The target is the damage-inducible protein DinB from a Flavobacteriales bacterium.

Target sequence: MKHLVHQFAAYDLWANTRVVERLQREPEAVLDRYVKSSFPSLRKTIMHIRDADHVWYTRIFGEPDLAMDPGIGSLLHISAALHDKVLPLDGPQLNRQVDYANTKGQRFVQPCWQLLTHCFNHASYHRGQLITLLHQLDLGEVPNTDLVAYQRLLLPGK

Starting binder sequence: MSEREFERLVALEGLRGKFKNNSDYVAFLYDVEERGEITGVQLYEILDEGEYPQYYEEEAKKR

Predicted structure:
């Protein structure tokens, strides 16, 4: 369980880095170009990942000590912060029960590892949308964000 | 977030029932966020994952 969560966190940072760096090569106007999808643009899609990561970080670890700015690079700030918080966690800490509430007045208690894996899986969901949007906007040079591509980098001799 | 900020978000959630349908409520919240009255982080706290904005063709022309 610990190895899975630690690798997932490291993968999430790697994959987010690849999509942010790809999008940063585009003019600002392209990031806001309309495309009919869950979110209407590349920027709205990637910033949704950033916002979700911030909420889950806060629920699990408390408010991050980050100046959240409107640039897409801010996704990497929260991704790195999540990674740094996950790295030292052991099995008992990953099984710690996290108590949180939503705005509907519902309270939930879940082990830390469940919320972390949700967070990283949620980012993967929306990175898939970003890949599709890049194709639909004819932008090319689509980054490879497959988990197995990351895992192969960890193999001996690389 | 502060207790005051969370209470504000609970109040915004409470407005959901005052709209004819959920799509109108979601559009209202995205307008509130676009006006800068809440952040995208605060918007994420209120909306469920499937509650995405709907954009009309005329708004798309601004992009």
């Amino acid at each position: 369980m610990k190895h899975l969560v630690h690798q997932f966190a490291a993968y999430d940072l790697w994959a987010n880095t690849r999509v942010v760096e790809r999008l940063q090569r585009e003019p600002e106007a392209v990031l806001d170009r309309y495309v009919k999808s869950s979110f209407p643009s590349l920027r709205k899609t990637i910033m949704h990942i950033r916002d979700a990561d911030h909420v889950w970080y806060t629920r699990i670890f408390g408010e991050p000590d980050l100046a959240m700015d409107p640039g897409i690079g801010s996704l990497l700030h929260i991704s790195a912060a999540l990674h740094d918080k996950v790295l030292p966690l052991d099995g008992p800490q990953l099984n710690r029960q996290v108590d949180y509430a939503n705005t509907k007045g519902q309270r939930f208690v879940q082990p830390c590892w469940q919320l972390l894996t949700h967070c990283f899986n949620h980012a993967s969901y929306h990175r898939g949308q970003l890949i599709t949007l890049l194709h639909q906007l004819d932008l090319g040079e689509v980054p490879n964000t497959d988990l197995v591509a990351y895992q192969r980098l960890l193999l001996p001799g690389k | 977030m502060s207790e005051r900020e969370f209470e504000r978000l609970v109040a915004l959630e409470g407005l959901r029932g005052k709209f004819k349908n959920n799509s109108d409520y979601v559009a209202f919240l995205y307008d509130v966020e676009e006006r800068g009255e809440i952040t995208g982080v605060q918007l994420y706290e209120i909306l469920d994952e499937g509650e995405y904005p709907q954009y009309y063709e005329e708004e798309a022309k601004k992009r």

All structures and outcomes here come from computer prediction, and none has been measured in an experiment.

How does the binder respond to E13L/Y55K? The calculation strongly disfavors this design against the starting sequence, our first incumbent. In the incumbent, E13 in helix 1 lies against target T103 and forms a salt bridge with target K104, while Y55 in helix 4 rests on target P40. Leucine cannot pair charges and lysine has no ring to lay against a proline, so either substitution could explain why no reliable binding pose emerges.

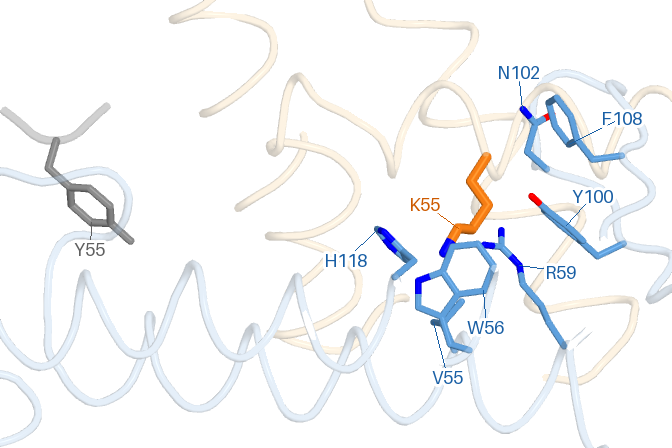
Y55K overlaid on the earlier pose near target V55, W56 and R59, with the old side chain gray, the new one orange and target residues blue. Dashes in these pictures mark polar contacts in a single prediction; the text follows the consensus of the predictions, so the two can differ.

What comes of F6L/R63D? The modelled interface is essentially unchanged, and the incumbent stays. F6 in helix 1 packs against target N102 and T103, whereas the smaller leucine makes no lasting contact. The terminal R63 only grazes target D32, and aspartate finds no partner. Elsewhere, binder E13 and E34 lose their salt bridges and V10 leaves target T103, but binder Y52 and Y56 reach target H48 and P40, which may compensate.

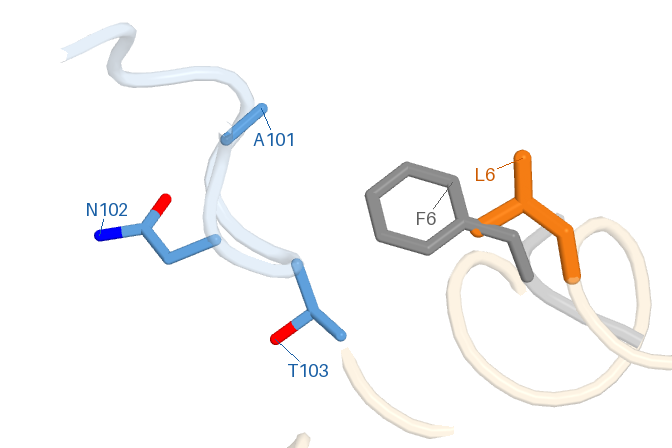
F6L beside target A101, N102 and T103.

Where does Y44K/E49R lead? By the model, this design is much less likely to bind. Y44 in helix 3 lies across target H48, D51, A52 and V55 and hydrogen-bonds to target W56. E49 in helix 4 hydrogen-bonds to target H48, H122 and H126. The design cannot be placed with confidence, plausibly because lysine lacks the broad ring and arginine cannot accept hydrogen bonds as a carboxylate does.

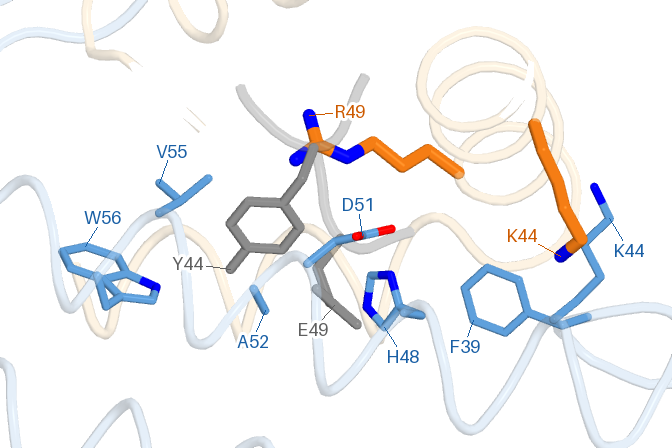
Y44K/E49R overlaid on the earlier pose, with target H48, D51, A52, V55 and W56 among the residues drawn.

What about I46G/E49K? The modelled interface deteriorates sharply, leaving no dependable pose. Binder I46 only brushes target T103 and K104, but glycine there could loosen helix 3. Lysine at binder position 49 again points a positive charge at the target histidines. The repeat suggests that this site suits an acid, although neither charge reversal is tested alone.

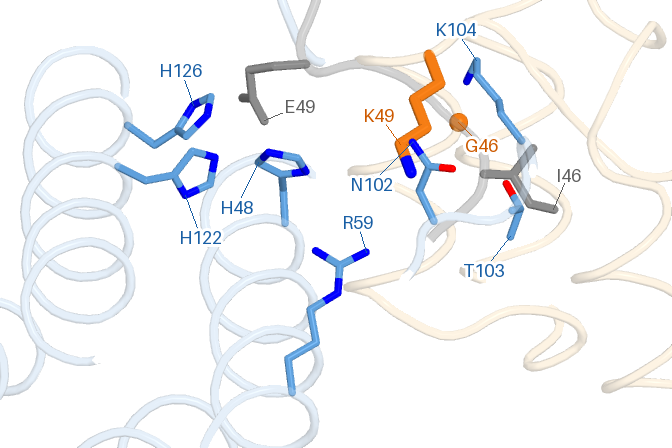
I46G/E49K overlaid on the earlier pose near target H48, T103, K104, H122 and H126.

How does F6T/Y52M fare? It is heavily disfavored by the calculation. The binder gives up the F6 ring against target N102 and T103 and the helix 4 ring of Y52 against target S38 and F39, and no convincing pose remains. Since the design with leucine at position 6 held its ground, suspicion falls on the flexible methionine, though threonine may also hurt by being polar and poor at forming helices.

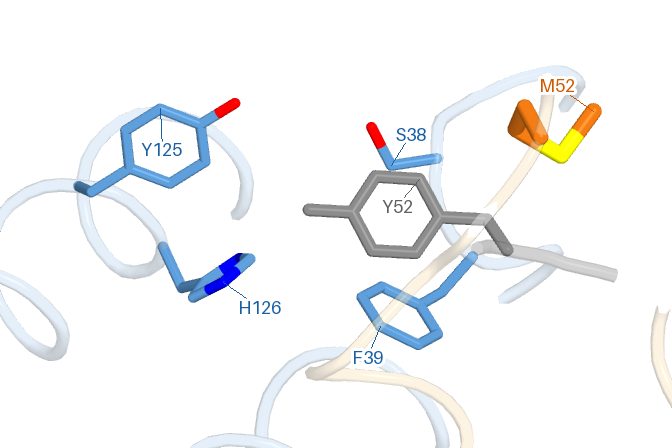
Y52M overlaid on the earlier pose beside target S38, F39, Y125 and H126.

What does the model make of E13Q/E45L? Binding becomes far less likely, and the pose is uncertain. Glutamine keeps the shape of binder E13 but not the charge that pairs with target K104. E45 in helix 3 packs on target V55, forms a salt bridge with target R59 and has a backbone hydrogen bond with target T103. Leucine could supply the packing but not the charge, so the lost salt bridges are a reasonable explanation.

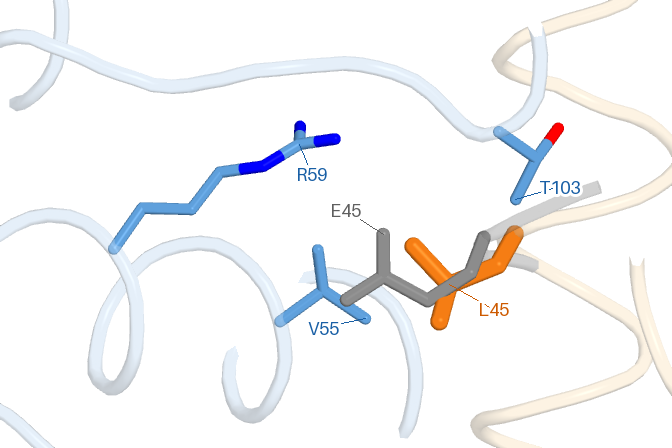
E45L with target V55, R59 and T103.

What happens with E13K/R63Q? The calculation disfavors it by a wide margin and settles on no trustworthy pose. Binder R63 has only a glancing contact with target D32 to lose. E13K looks the likelier cause, since it turns attraction to target K104 into repulsion where binder R16 already brings a positive charge close.

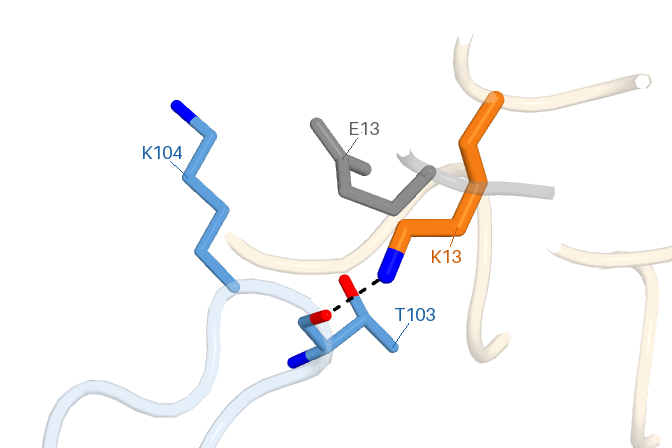
E13K with target T103 and K104.

What is the effect of L9V/Y44F? The modelled interface deteriorates greatly, and the binder's placement becomes unreliable. L9 in helix 1 scarcely reaches target T103, but valine is less comfortable in a helix. Phenylalanine keeps the ring of binder Y44 while dropping the hydroxyl that can bond to target W56. Either might matter, and the pairing does not separate them.

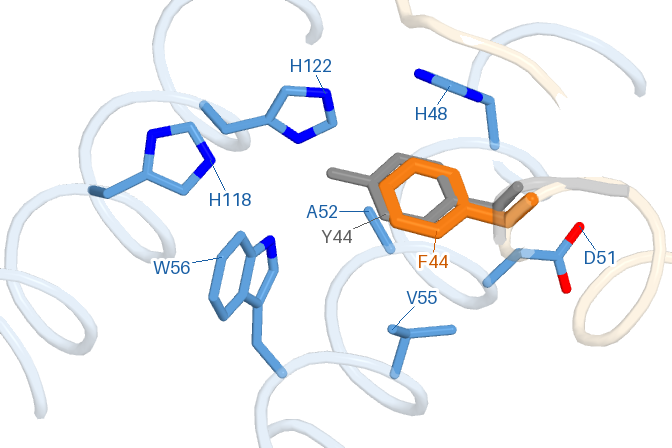
Y44F among target H48, D51, A52, V55 and W56.

How does E33D/R63M compare with the incumbent? It is much less likely to bind, by the model, and has no credible pose. E33 in helix 2 merely skims target K44, as binder R63 does target D32, so the contacts do not explain the result. Aspartate's weaker preference for helices is one possibility.

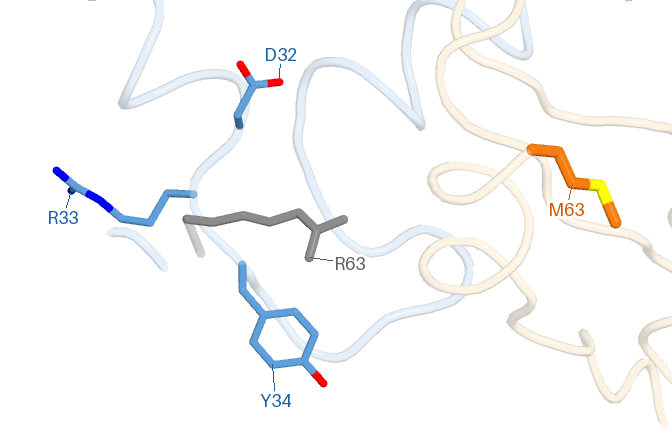
R63M overlaid on the earlier pose near target D32, R33 and Y34.

What follows from F6W/V41A? The modelled interface improves, and this design becomes the incumbent. The binder's larger W6 ring keeps target N102 and T103 and extends to target A101. In helix 3, V41 touches target D51 and H54, whereas alanine packs only on H54. Binder E13 gains a hydrogen bond to target T103, and binder Y52 reaches target H48. Meanwhile, binder V10, E34 and Y44 lose contact with target T103, K44 and D51, respectively. Wider coverage by tryptophan and a closer fit around alanine are both plausible, and neither can be credited alone.

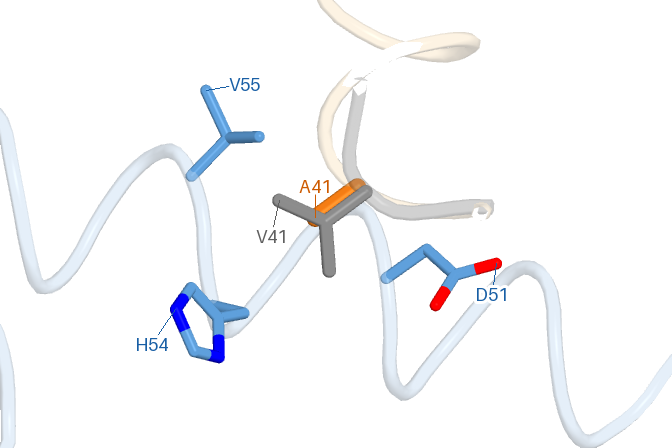
V41A with target D51, H54 and V55.

What does E45D/A60L do to this incumbent? The calculation strongly disfavors the change and finds no secure pose. Aspartate keeps the charge of binder E45 but is one carbon shorter, perhaps too short both to lie on target V55 and to reach target R59. A60 in helix 4 only grazes target Y34, though a bulky leucine there could also interfere.

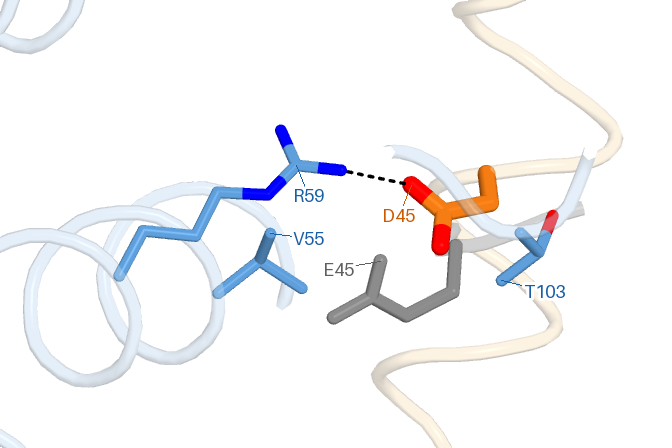
E45D with target V55, R59 and T103.

How does Y44S/E45L turn out? By the model, binding is far less likely, with no well-defined pose. Serine offers a hydroxyl but cannot cover target H48, A52 and V55 as binder Y44 does, and leucine again removes the salt bridge to target R59. Together they probably strip helix 3 of its main hold on the target.

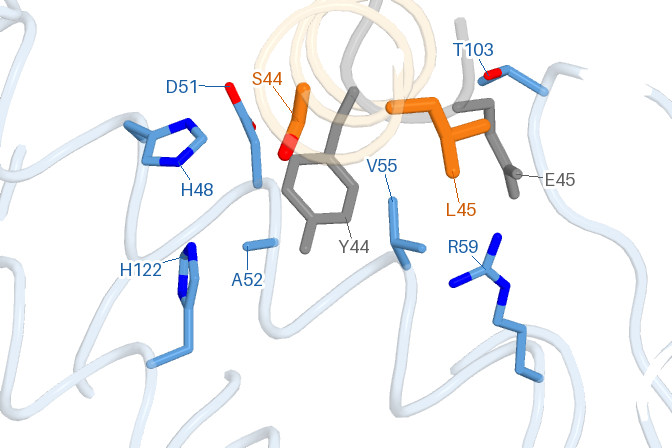
Y44S/E45L with target H48, D51, A52, V55 and R59.

What is the outcome of E49H/Y56F? The modelled interface deteriorates, though less drastically. The binder's new H49 keeps a hydrogen bond to target H126 and packs on target Y125, but loses the bonds E49 makes to target H48 and H122. In helix 4, F56 keeps the tyrosine's contact with target P40 and adds target F39. Since that packing survives, the thinner hydrogen-bond network is the more probable cause.

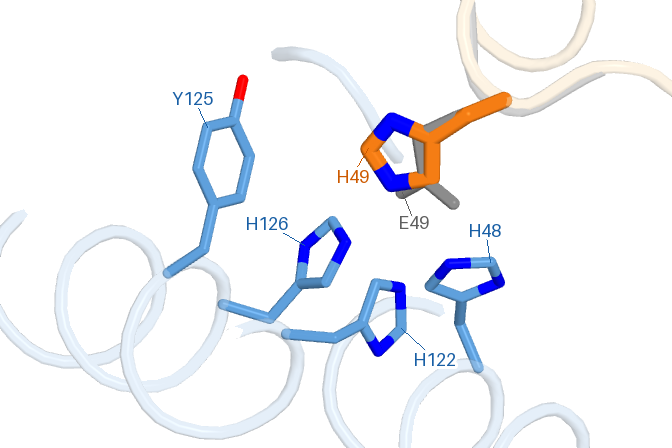
E49H with target H48, H122, Y125 and H126.

Where does E49D/P53Q stand? It is favored by the calculation and takes over as the incumbent, with W6 and A41 retained. Binder D49 no longer packs on target H48 but keeps the hydrogen bonds to target H48, H122 and H126, so a shorter acid appears to suffice. Binder Q53 touches target S38 just as proline does, and may let helix 4 form more regularly. The gain could come from either substitution.

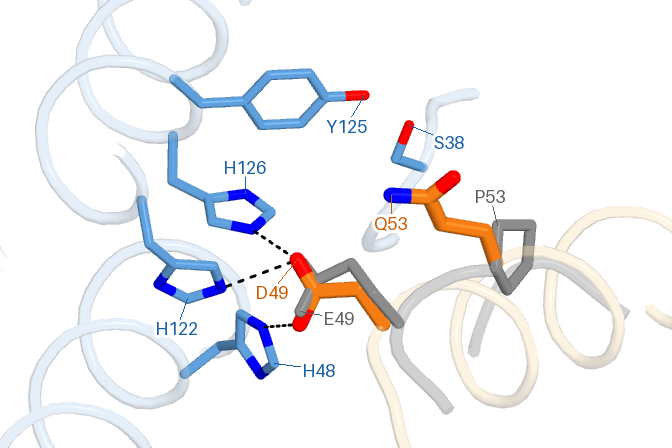
E49D/P53Q with target S38, H48, H122, Y125 and H126.

What about R8Y/D48P? This design is much less likely to bind, by the model. Neither binder position holds a stable target contact before or after, although D48 pairs with target K104 in the starting design. The contacts give no explanation, but a rigid proline in the loop just before D49 could distort the binder's backbone.

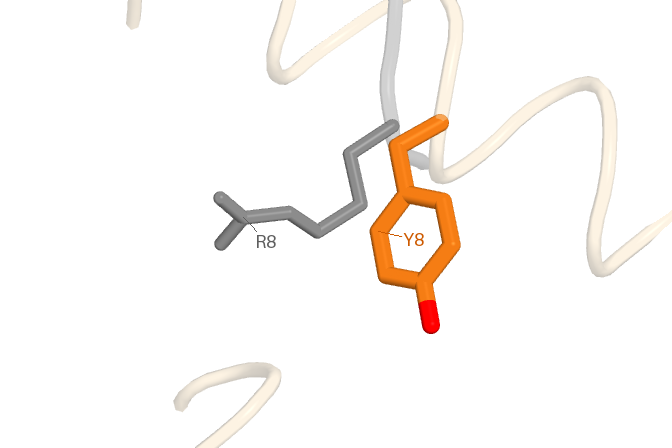
R8Y, with no target residue close enough to draw.

How does D24E/D48P fare? Here the modelled interface deteriorates severely. Binder position 24 in helix 2 has no lasting target contact with either acid, nor does position 48, and binder Q53 slips off target S38. With D48P common to this design and the previous one, the proline is the leading suspect.

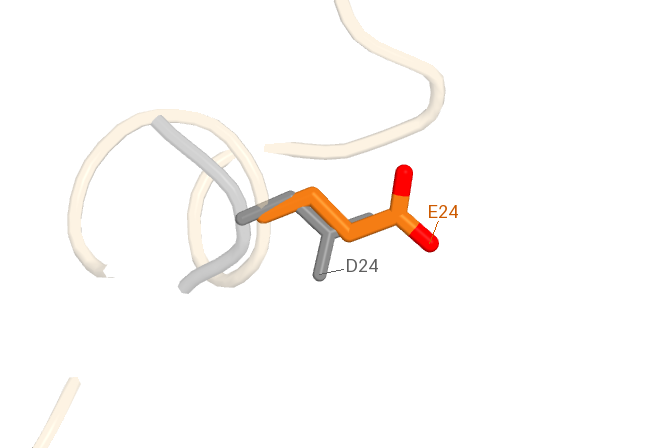
D24E, with no target residue close enough to draw.

What results from G17D/A27D? The calculation disfavors it heavily. These binder positions, in helices 1 and 2, hold no stable target contact in either form. Binder Y30 gains packing on target K44, but Q53 leaves target S38, and binder M1 and A41 lose backbone hydrogen bonds to target E63 and D51. Putting charges in place of small residues may disturb the fold and shift the interface indirectly.

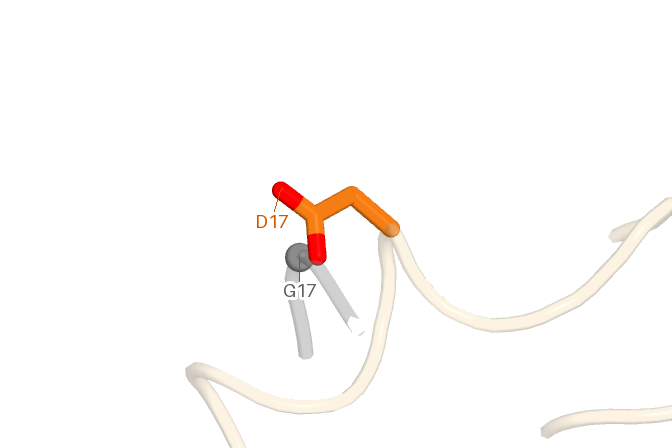
G17D, with no target residue close enough to draw.

The best design overall carries F6W/V41A/E49D/P53Q. By the model it is far more likely to bind than the starting sequence, and its interface is predicted with confidence.

Final binder sequence: MSEREWERLVALEGLRGKFKNNSDYVAFLYDVEERGEITGAQLYEILDDGEYQQYYEEEAKKR

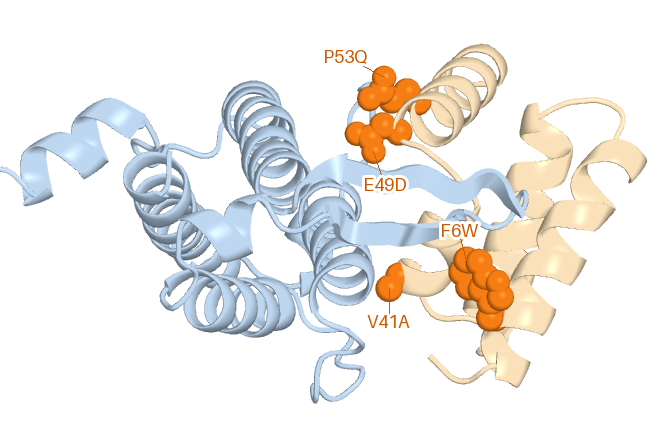
The final complex, with the target pale blue, the binder pale orange and side chains that differ from the start as orange spheres.

Because substitutions come in pairs, each preference is an inference. The predictions favor an acid at binder position 49, facing target H48, H122 and H126. Aspartate serves well there, while designs with histidine, lysine or arginine are disfavored. They also favor glutamate at binder positions 13 and 45, paired with target K104 and R59.

Around these charges, the predictions favor aromatic rings on the binder: W6 along target A101 to T103, Y52 against target F39 and H48, Y56 over target S38 to P40, and Y44 across target H48, D51, A52 and V55. That last tyrosine seems worth keeping even though its bond to target W56 is absent from the final model. A small A41 fits beside target H54, and Q53 suits target S38.

The predictions argue against neutralizing or reversing those acids, shortening binder E45, placing proline at binder position 48, or adding charge at binder positions 17 and 27 together, even though neither holds a stable target contact.